Interface mutations in a minibinder against a bacterial MutT/nudix family protein

The target is a bacterial MutT/nudix family protein, and the sequence used may represent one domain of it. Its binding site consists mostly of loops, with contributions from helices and strands, and mixes aromatic side chains with positively charged ones.

Target sequence: MFEYSCLTGNGSATISHFLRKTVNILRTAQHPDITDLTGSILHRKAARGIILQDNNILLMYTRRYHDYSLPGGGIDDGESLKQGLIRELEEETGARNIRNIEPMGVYEEYRPWYKPEHDIMHMLSYCYFCTIDAELDAPRFEDYEMANGMEVVWINIHEAIEHNKTIIAGSDKKGLSIDRETWLLEKIVELRGGALSD

Starting minibinder, 85 residues: RELSPELRREAEALFRKVRYILSLPFGDFDDRYYSEDKRRRDIAANARRFMAAFGSSREELREYYREVGGDDDDLFENLFDALLQ

Co-folded model of the target and the binder:
């Protein structure tokens, strides 16, 4: 007999621990053009870091698209989620001594895939709370990232959310990921409760 | 003129993918910059795969577009331009 804990946070500690999966799906988003899951599916994993200091969060700002996003990226072949998370954070933000890595959950999405080898892309974005040292190294951007105006910033999380919502409402240059990133930022505020209030 | 059910489904899928490619501001996950040249190459690659699979010419793609109710002239012209060389 198995019990499932459907409550938010840390409700049950009994048999449900035995059956608890290491993956907590926070949301599944399916692009409207995906009417069924037939065809070839590309499976991708990404890791994203959530680094908070009081009400501030460490984000990437992309000037070309005017949006804020969680630092992180795709997991390379042969790399664990933790290895990929640390690598991406070091590269994009210059973060040092990444530690206290704790899962927040997974954002799952299905989109059309644009290359001919697959019809659908299935993406799992594994989001982790992390702690880092106060001092950042210089980020290691590739040339095209610098051309897009990417930079790492500390920003008040509520300001980042409001900014992204304004872009969603009004920009014809918005990126495809801004809806996911904004949803994740709002989820962070929800999960941290009063700790991130004004 | 009526397309077979299989050809209709695959033509619809091609045109959806072309529309999706044209809507992308940049290539997520593989390339944060999605140049117009790369966009055209991806459109062409998808169309060529379709044409090889069904023995279709690029000129027949316009017929298929109209047969599936295509109403986005810019979408088709971008597809056709990607195939011109």
């Amino acid at each position: 007999m198995f019990e499932y804990s459907c409550l938010t946070g840390n409700g049950s500690a009994t048999i449900s621990h035995f059956l608890r999966k290491t993956v907590n799906i926070l949301r599944t988003a399916q692009h409207p053009d995906i009417t069924d899951l037939t065809g070839s599916i590309l499976h991708r994993k990404a890791a994203r870091g959530i680094i908070l200091q009081d009400n501030n969060i460490l984000l990437m700002y992309t000037r070309r698209y005017h949006d804020y996003s969680l630092p992180g990226g795709g997991i390379d072949d042969g790399e664990s989620l933790k290895q990929g998370l640390i690598r991406e954070l070091e590269e994009e933000t210059g973060a040092r001594n990444i530690r206290n890595i704790e899962p927040m959950g997974v954002y799952e999405e299905y989109r059309p895939w644009y290359k001919p080898e697959h019809d659908i892309m299935h993406m799992l974005s594994y989001c982790y709370f992390c702690t880092i040292d106060a001092e950042l190294d210089a980020p290691r951007f590739e040339d095209y990232e610098m051309a897009n105006g990417m930079e790492v910033v500390w920003i008040n999380i509520h300001e980042a959310i409001e900014h992204n919502k304004t872009i969603i409402a009004g920009s014809d240059k918005k990126g495809l990921s801004i809806d996911r990133e904004t949803w994740l930022l709002e989820k962070i505020v929800e999960l941290r409760g009063g700790a991130l209030s004004d | 003129r009526e397309l077979s059910p299989e050809l209709r489904r695959e033509a619809e899928a091609l045109f959806r993918k072309v529309r999706y490619i044209l809507s992308l501001p940049f290539g997520d996950f593989d390339d944060r910059y999605y140049s117009e040249d790369k966009r055209r190459r991806d459109i062409a690659a998808n169309a060529r795969r379709f044409m090889a699979a069904f023995g279709s010419s690029r000129e027949e793609l316009r017929e298929y577009y109209r047969e599936v109710g295509g109403d986005d002239d810019d979408l088709f012209e971008n597809l056709f331009d990607a195939l011109l060389q």

All structures and outcomes here are computed, so statements about binding describe the quality of a predicted interface and have not been tested by experiment.

In the starting design, the binder's first helix brings Lys17, Tyr20 and Ile21 against the target segment running from Arg111 to His118. Its second helix meets the same segment at target Tyr114, Lys115 and Pro116. The long loop between the two helices reaches target residues including Arg44, Tyr65, Tyr144 and Leu176. Each round mutates the running best and is compared with it. Below, residues belong to the binder unless marked as the target's.

Round 1. Four loop mutations enter together: p.Leu24Ile, p.Asp28Glu, p.Asp30Glu and p.Arg32Glu. Beforehand, Leu24 rests on target Leu176 and Arg32 on target Tyr144, Asp28 pairs with target Arg111 and hydrogen-bonds to target Ser177, and Asp30 pairs with target Arg44. The result is a predicted gain, and the variant becomes the running best. Ile24 now lies against target Tyr114, to which Glu32 hydrogen-bonds, and the Glu28 backbone bonds to target Tyr65 and Asn148. Glu30 forms salt bridges with both target Arg44 and Arg111 and touches target Trp113 and Tyr114, while Asp42 loses its bridge to target Lys115. Glutamate's extra methylene plausibly lets one carboxylate reach both arginines, although no single mutation can be credited.

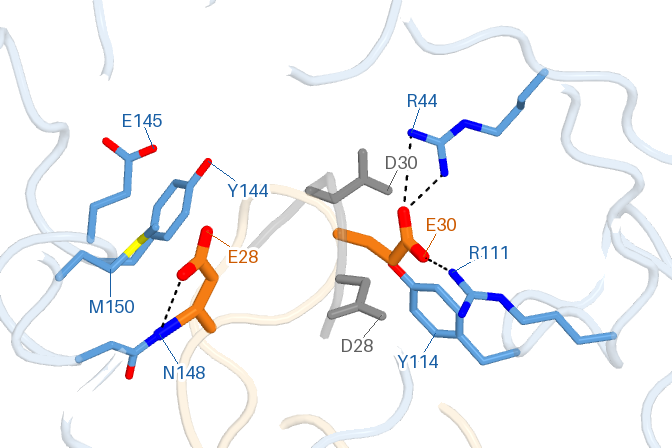
Close-up of p.Asp28Glu and p.Asp30Glu near target Arg44, Arg111, Tyr144 and Asn148, with the old binder laid onto the new pose, old side chains gray, new ones orange and target residues blue. Dashes in these pictures mark polar contacts in a single prediction; the text goes by what most predictions agree on, which may be fewer bonds.

Round 2. The mutations are p.Arg16Lys in the first helix and p.Phe26Leu in the loop. Arg16 only grazes target Asp33, and the Phe26 backbone hydrogen-bonds to target Arg64 and Tyr65. Predicted affinity increases greatly, and both are carried forward. Lys16 settles against target Asp33 and Leu26 keeps the backbone bonds. Elsewhere, salt bridges form from Asp31 to target Arg44 and from Asp42 to target Lys115. The smaller side chains may allow closer seating, but their separate effects are unknown.

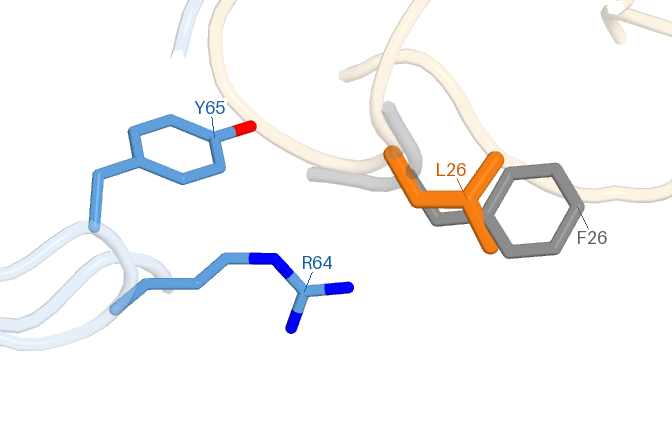
The p.Phe26Leu mutation beside target Arg64 and Tyr65.

Round 3. This round combines p.Leu26Ile and p.Phe29Arg in the loop with p.Ala45Ser and p.Arg49Met in the second helix. Leu26 bonds through its backbone to target Arg64 and Tyr65, and Phe29 contacts target Tyr114 and Leu176. Ala45 and Arg49 lie on target Pro116, with Arg49 also bonding to its backbone. The calculation strongly disfavors the set, which is dropped. Ile26 and Ser45 preserve the earlier contacts, but Met49 cannot donate the hydrogen bond. Arg29 bonds to target Tyr114 and leaves target Leu176, while Glu30 and Glu32 lose their contacts with that tyrosine. Both the missing bond and the disturbed loop may contribute.

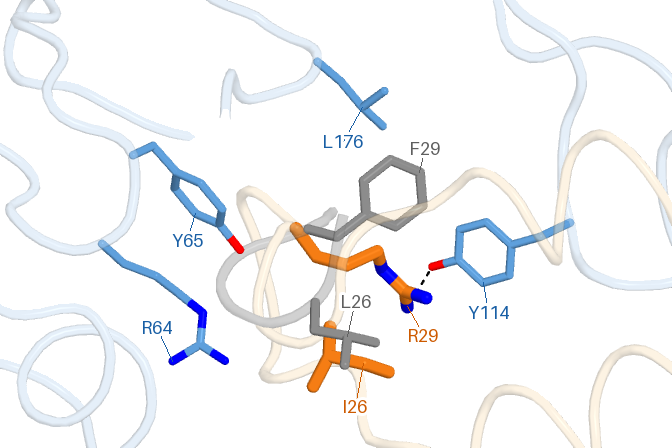
The p.Phe29Arg and p.Leu26Ile mutations with target Arg64, Tyr65, Tyr114 and Leu176.

Round 4. Here p.Tyr33Pro replaces a loop residue lying on target Tyr144, and p.Asp42Val replaces a second-helix residue that touches target Tyr114 and pairs with target Lys115. The pair is favored by the calculation and joins the running best. Pro33 only brushes target Tyr144, and Val42 keeps the contact with target Tyr114 without the salt bridge. Ile24 gains target Leu176 and the Gly27 backbone bonds to target Asn148, although Glu30 loses both its salt bridges in this model. A nonpolar valine may suit the aromatic ring, and proline may restrain the loop enough to offset the lost contacts.

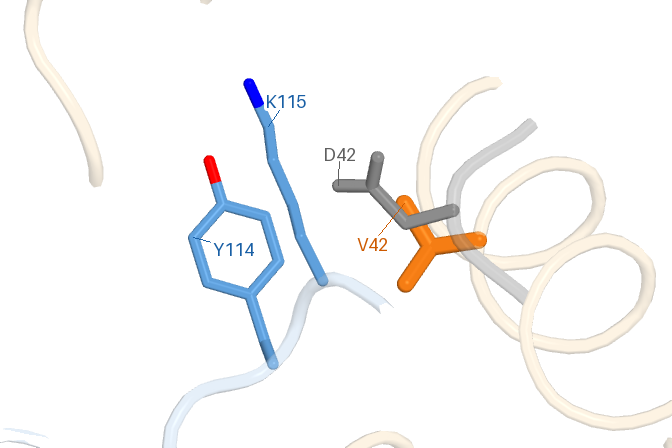
The p.Asp42Val mutation next to target Tyr114 and Lys115.

Round 5. Two aromatic residues are introduced by p.Glu28Phe and p.Ala45Trp. In the loop, Glu28 touches and hydrogen-bonds to target Tyr65 and Leu176, while Ala45 sits on target Pro116. A large predicted loss follows, so neither is kept. Phe28 contacts target Arg111, Leu176 and Ser177 but lacks the bond to the target Leu176 backbone, and Trp45 spans target Pro116 and Glu117. Lys17 no longer lies against target Tyr114, and Gly27 loses its bond to target Asn148. The added bulk probably displaces interactions worth more than those it creates.

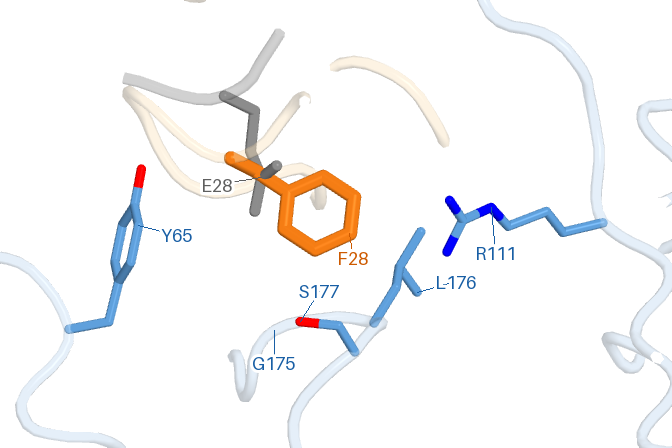
The p.Glu28Phe mutation among target Tyr65, Arg111, Leu176 and Ser177.

Round 6. The single mutation p.Asp31Gly removes a loop side chain that at this stage pairs with target Lys115. Predicted affinity increases, and Gly31 is retained. Its backbone hydrogen-bonds to target Tyr144, Glu28 moves against the same tyrosine, and Glu30 recovers contacts with target Arg44 and Trp113. Gly27 gives up its bonds to target Tyr65 and Asn148. Glycine allows backbone angles that other residues resist, which likely helps the loop fit here.

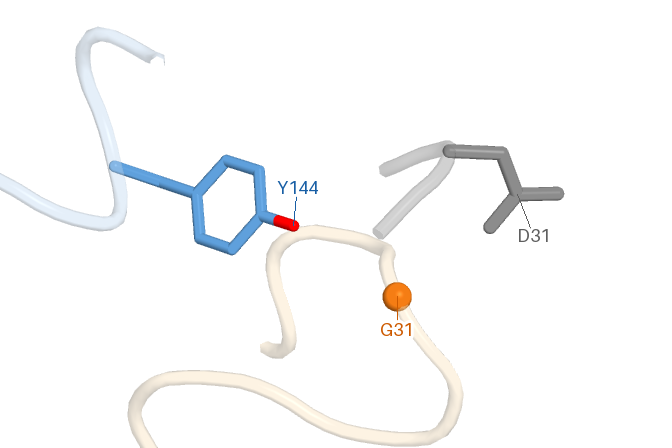
The p.Asp31Gly mutation and target Tyr144, with the old binder laid onto the new pose.

Round 7. With p.Tyr34Phe, a loop residue resting against target Tyr114 loses its hydroxyl. The prediction is essentially unchanged, and the running best keeps Tyr34. Phe34 makes the same contact, and Glu30 also touches target Tyr114. The hydroxyl appears to add little.

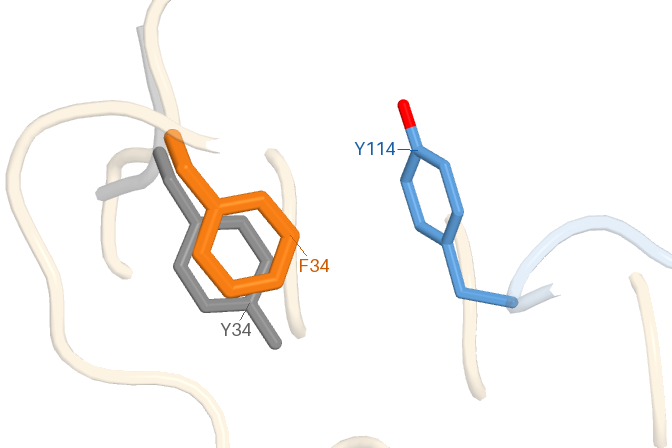
The p.Tyr34Phe mutation beside target Tyr114.

Round 8. The loop mutations p.Pro25Phe, p.Phe29Trp and p.Glu32Tyr accompany p.Arg49Met. Pro25 contacts target Tyr65, Phe29 contacts target Tyr114 and Leu176, Glu32 now pairs with target Lys115, and Arg49 bonds to the target Pro116 backbone. The combination is strongly disfavored by the calculation and is discarded. No reliable binding arrangement emerges, so new contacts cannot be assigned. Three larger rings may overcrowd the loop, and the side chains behind a salt bridge and a hydrogen bond are also gone.

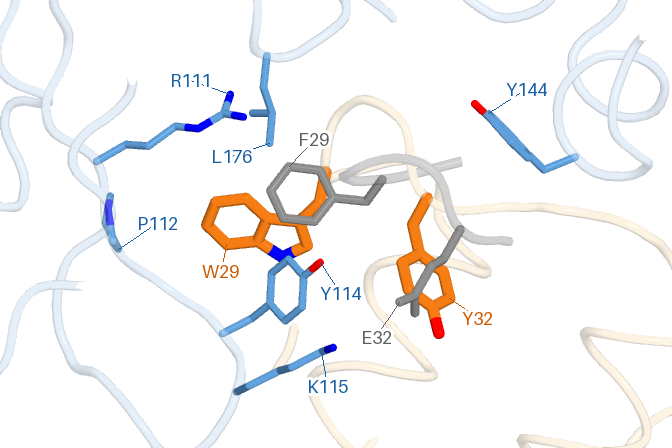
The p.Phe29Trp and p.Glu32Tyr mutations with target Tyr114, Lys115, Tyr144 and Leu176.

Round 9. Next, p.Tyr34Phe is paired with p.Phe76Leu. Tyr34 lies on target Tyr114, whereas Phe76, in the fourth helix, has no persistent contact with the target. Predicted affinity stays about level, and the running best stands. Phe34 and Glu30 behave as in round 7, and Leu76 remains outside the interface, which presumably explains its lack of effect.

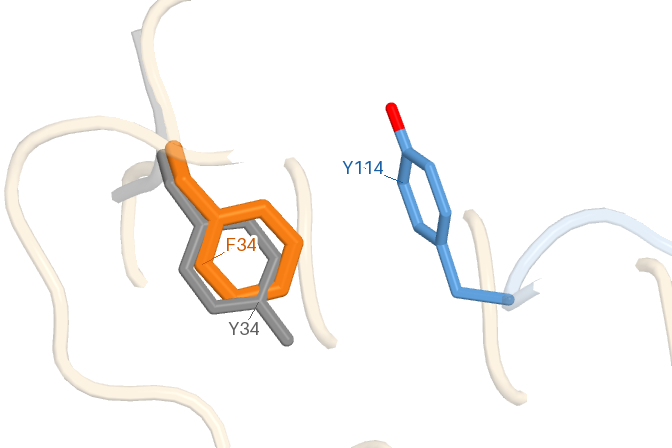
A view of p.Tyr34Phe with target Tyr114.

Round 10. The mutation p.Lys17Trp alters a first-helix lysine that lies along target Tyr114 and hydrogen-bonds to the backbone of target Trp113, Lys115 and His118. Predicted affinity decreases sharply, and Lys17 stays. The variant cannot be placed on the target with confidence. A lysine ammonium group can donate bonds to several carbonyl oxygens at once, which a bulky indole cannot, so the mutation likely removes an anchor.

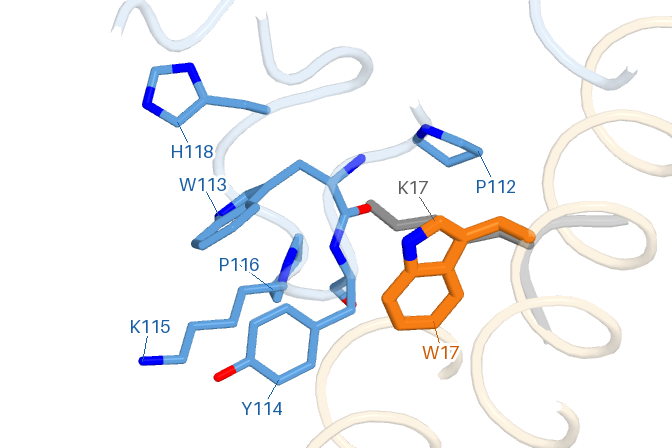
The p.Lys17Trp variant laid onto the earlier design's pose, near target Trp113, Tyr114, Lys115 and His118.

Round 11. Small hydroxyl side chains arrive through p.Glu32Ser and p.Val42Thr. Glu32 forms a salt bridge with target Lys115, and Val42 rests on target Tyr114. The outcome is a large predicted loss, leaving the running best as it is. Ser32 lacks the bridge and only skims target Tyr144, while Thr42 still meets target Tyr114. The cost may come from the lost charge pair, from a polar group beside the ring, or from both.

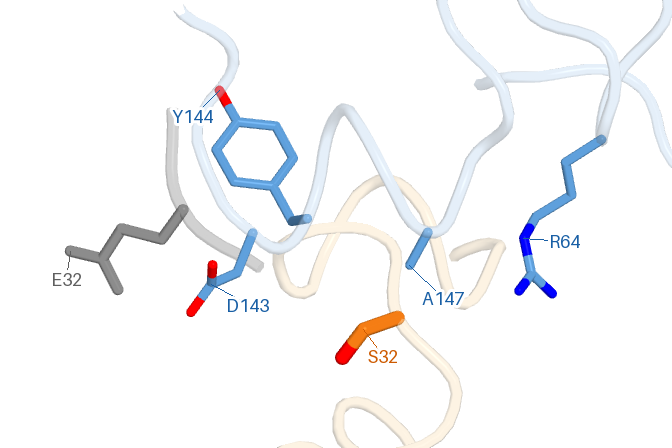
The p.Glu32Ser mutation near target Arg64, Asp143, Tyr144 and Ala147, with the old binder laid onto the new pose.

Round 12. This variant carries p.Lys17Ser and p.Glu30Lys. Lys17 bonds to the backbone of target Trp113, Lys115 and His118, and Glu30 bridges target Arg44 and Arg111. The calculation heavily disfavors the pair, and it is not adopted. There is no dependable model of its contacts. Serine is probably too short to replace the lysine's bonds, and Lys30 would bring positive charge toward two arginines.

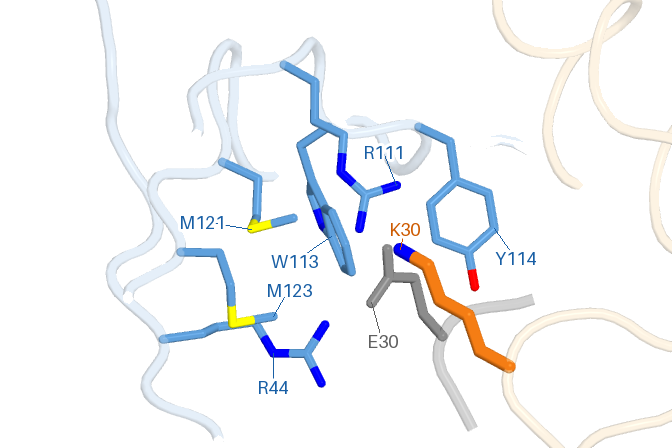
The p.Glu30Lys mutation near target Arg44, Arg111, Trp113 and Tyr114, with the variant laid onto the earlier design's pose.

Round 13. The mutations are p.Leu26Glu, p.Glu30Asp, p.Val42Asn and p.Phe80Met. The Leu26 backbone bonds to target Arg64 and Tyr65, Glu30 pairs with target Arg44 and Arg111, and Val42 touches target Tyr114. Phe80, in the fourth helix, makes no lasting target contact. Predicted affinity decreases steeply, and all four are set aside. Glu26 scarcely reaches its former partners, Asn42 remains on target Tyr114, and Met80 stays off the interface. Asp30 pairs with target Arg44 but not Arg111, as in the starting design. Its shorter reach is a plausible cause, as is the added polarity at position 42.

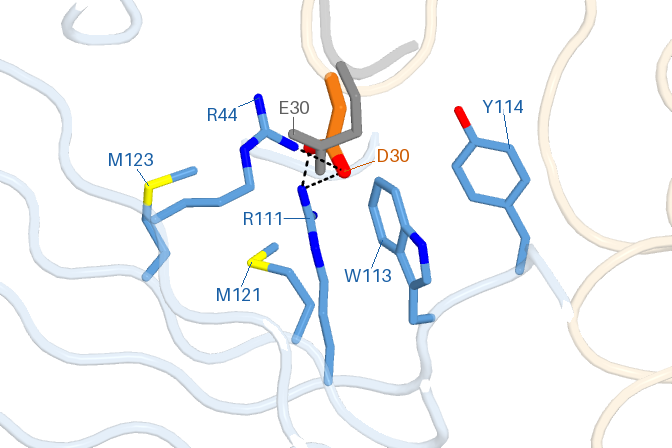
The p.Glu30Asp mutation with target Arg44, Arg111, Trp113 and Tyr114.

Round 14. Here p.Leu26Glu is combined with p.Phe29Ala, p.Lys38Asp and p.Phe80Asp. Leu26 has its backbone bonds to target Arg64 and Tyr65, and Phe29 lies against target Tyr114 and Leu176. Lys38, in the second helix, sits near the like-charged target Lys115, and Phe80 is outside the interface. The set yields a predicted gain and becomes the running best. Glu26 keeps the backbone bond to target Tyr65. Ala29 touches target Tyr114 and bonds to it through its own backbone, and Glu30 also meets that ring. Neither Asp38 nor Asp80 holds a stable target contact. A closer approach at position 29 and relief of repulsion at 38 are possible reasons. The result also suggests that Glu26 alone does not explain round 13.

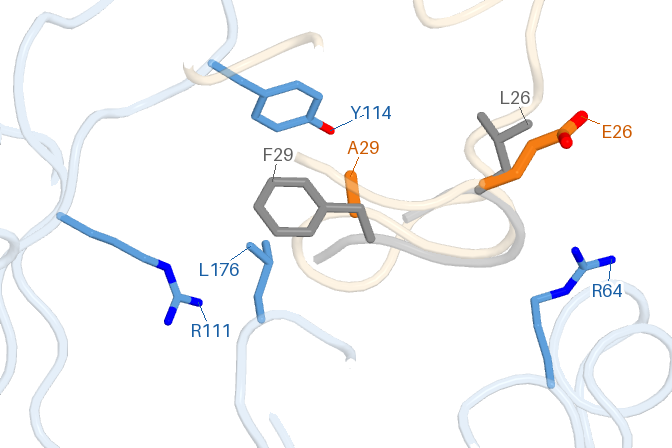
The p.Phe29Ala and p.Leu26Glu mutations with target Arg64, Arg111, Tyr114 and Leu176.

Round 15. On its own, p.Glu30Lys reverses the charge of the loop residue that bridges target Arg44 and Arg111 and lies on target Trp113 and Tyr114. The predicted loss is large, and Glu30 is kept. Lys30 makes only glancing contact with target Arg44 and the binder shifts, separating Glu28 from target Tyr144 and breaking the bond from Ala29 to target Tyr114. Replacing attraction to the arginines with repulsion is the likely cause.

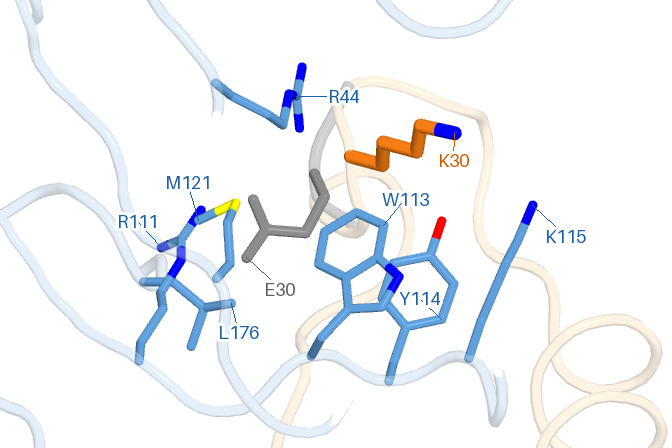
The p.Glu30Lys mutation among target Arg44, Arg111, Trp113 and Tyr114.

The best design overall is that of round 14, which the calculation strongly favors over the start and whose interface is predicted with confidence. It carries p.Arg16Lys, p.Leu24Ile, p.Phe26Glu, p.Asp28Glu, p.Phe29Ala, p.Asp30Glu, p.Asp31Gly, p.Arg32Glu, p.Tyr33Pro, p.Lys38Asp, p.Asp42Val and p.Phe80Asp.

Final sequence: RELSPELRREAEALFKKVRYILSIPEGEAEGEPYSEDDRRRVIAANARRFMAAFGSSREELREYYREVGGDDDDLFENLDDALLQ

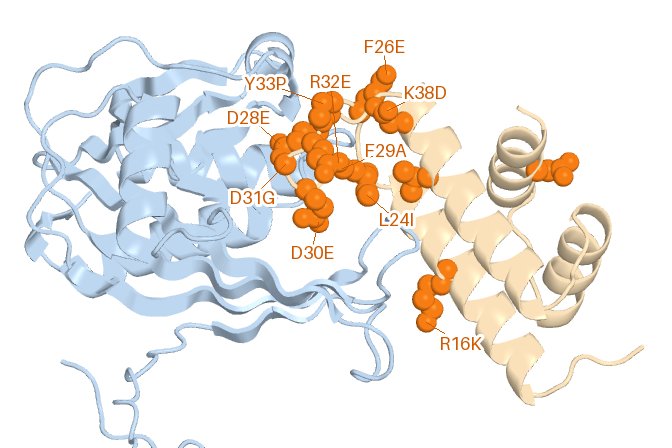
The whole final complex, with the target pale blue, the binder pale orange and side chains that differ from the start as orange spheres.

The predictions favor a binder that grips the target loop from Trp113 to His118 and complements the positive charges around it. Single mutations give the clearest support to three choices: lysine at 17 to bond with that loop's backbone, glutamate at 30 to span target Arg44 and Arg111, and glycine at 31, where the backbone meets target Tyr144.

The remaining preferences rest mainly on combined mutations or modelled contacts and are less certain. Target Tyr114 is best surrounded by largely nonpolar side chains, here Ile21, Ile24, Ala29, Val42 and either tyrosine or phenylalanine at 34. Asn46 and Arg49 supply hydrogen bonds to the target backbone, with a small Ala45 against target Pro116. Glu32 complements target Lys115, Lys16 meets target Asp33, and positions 26 and 28 hold target Tyr65 through their backbones. The predictions argue against replacing Lys17 or placing a positive charge at 30. More tentatively, they disfavor a shorter acid at 30, a neutral residue at 32, a polar residue at 42, methionine at 49, and added aromatic bulk in the binder's loop or at 45.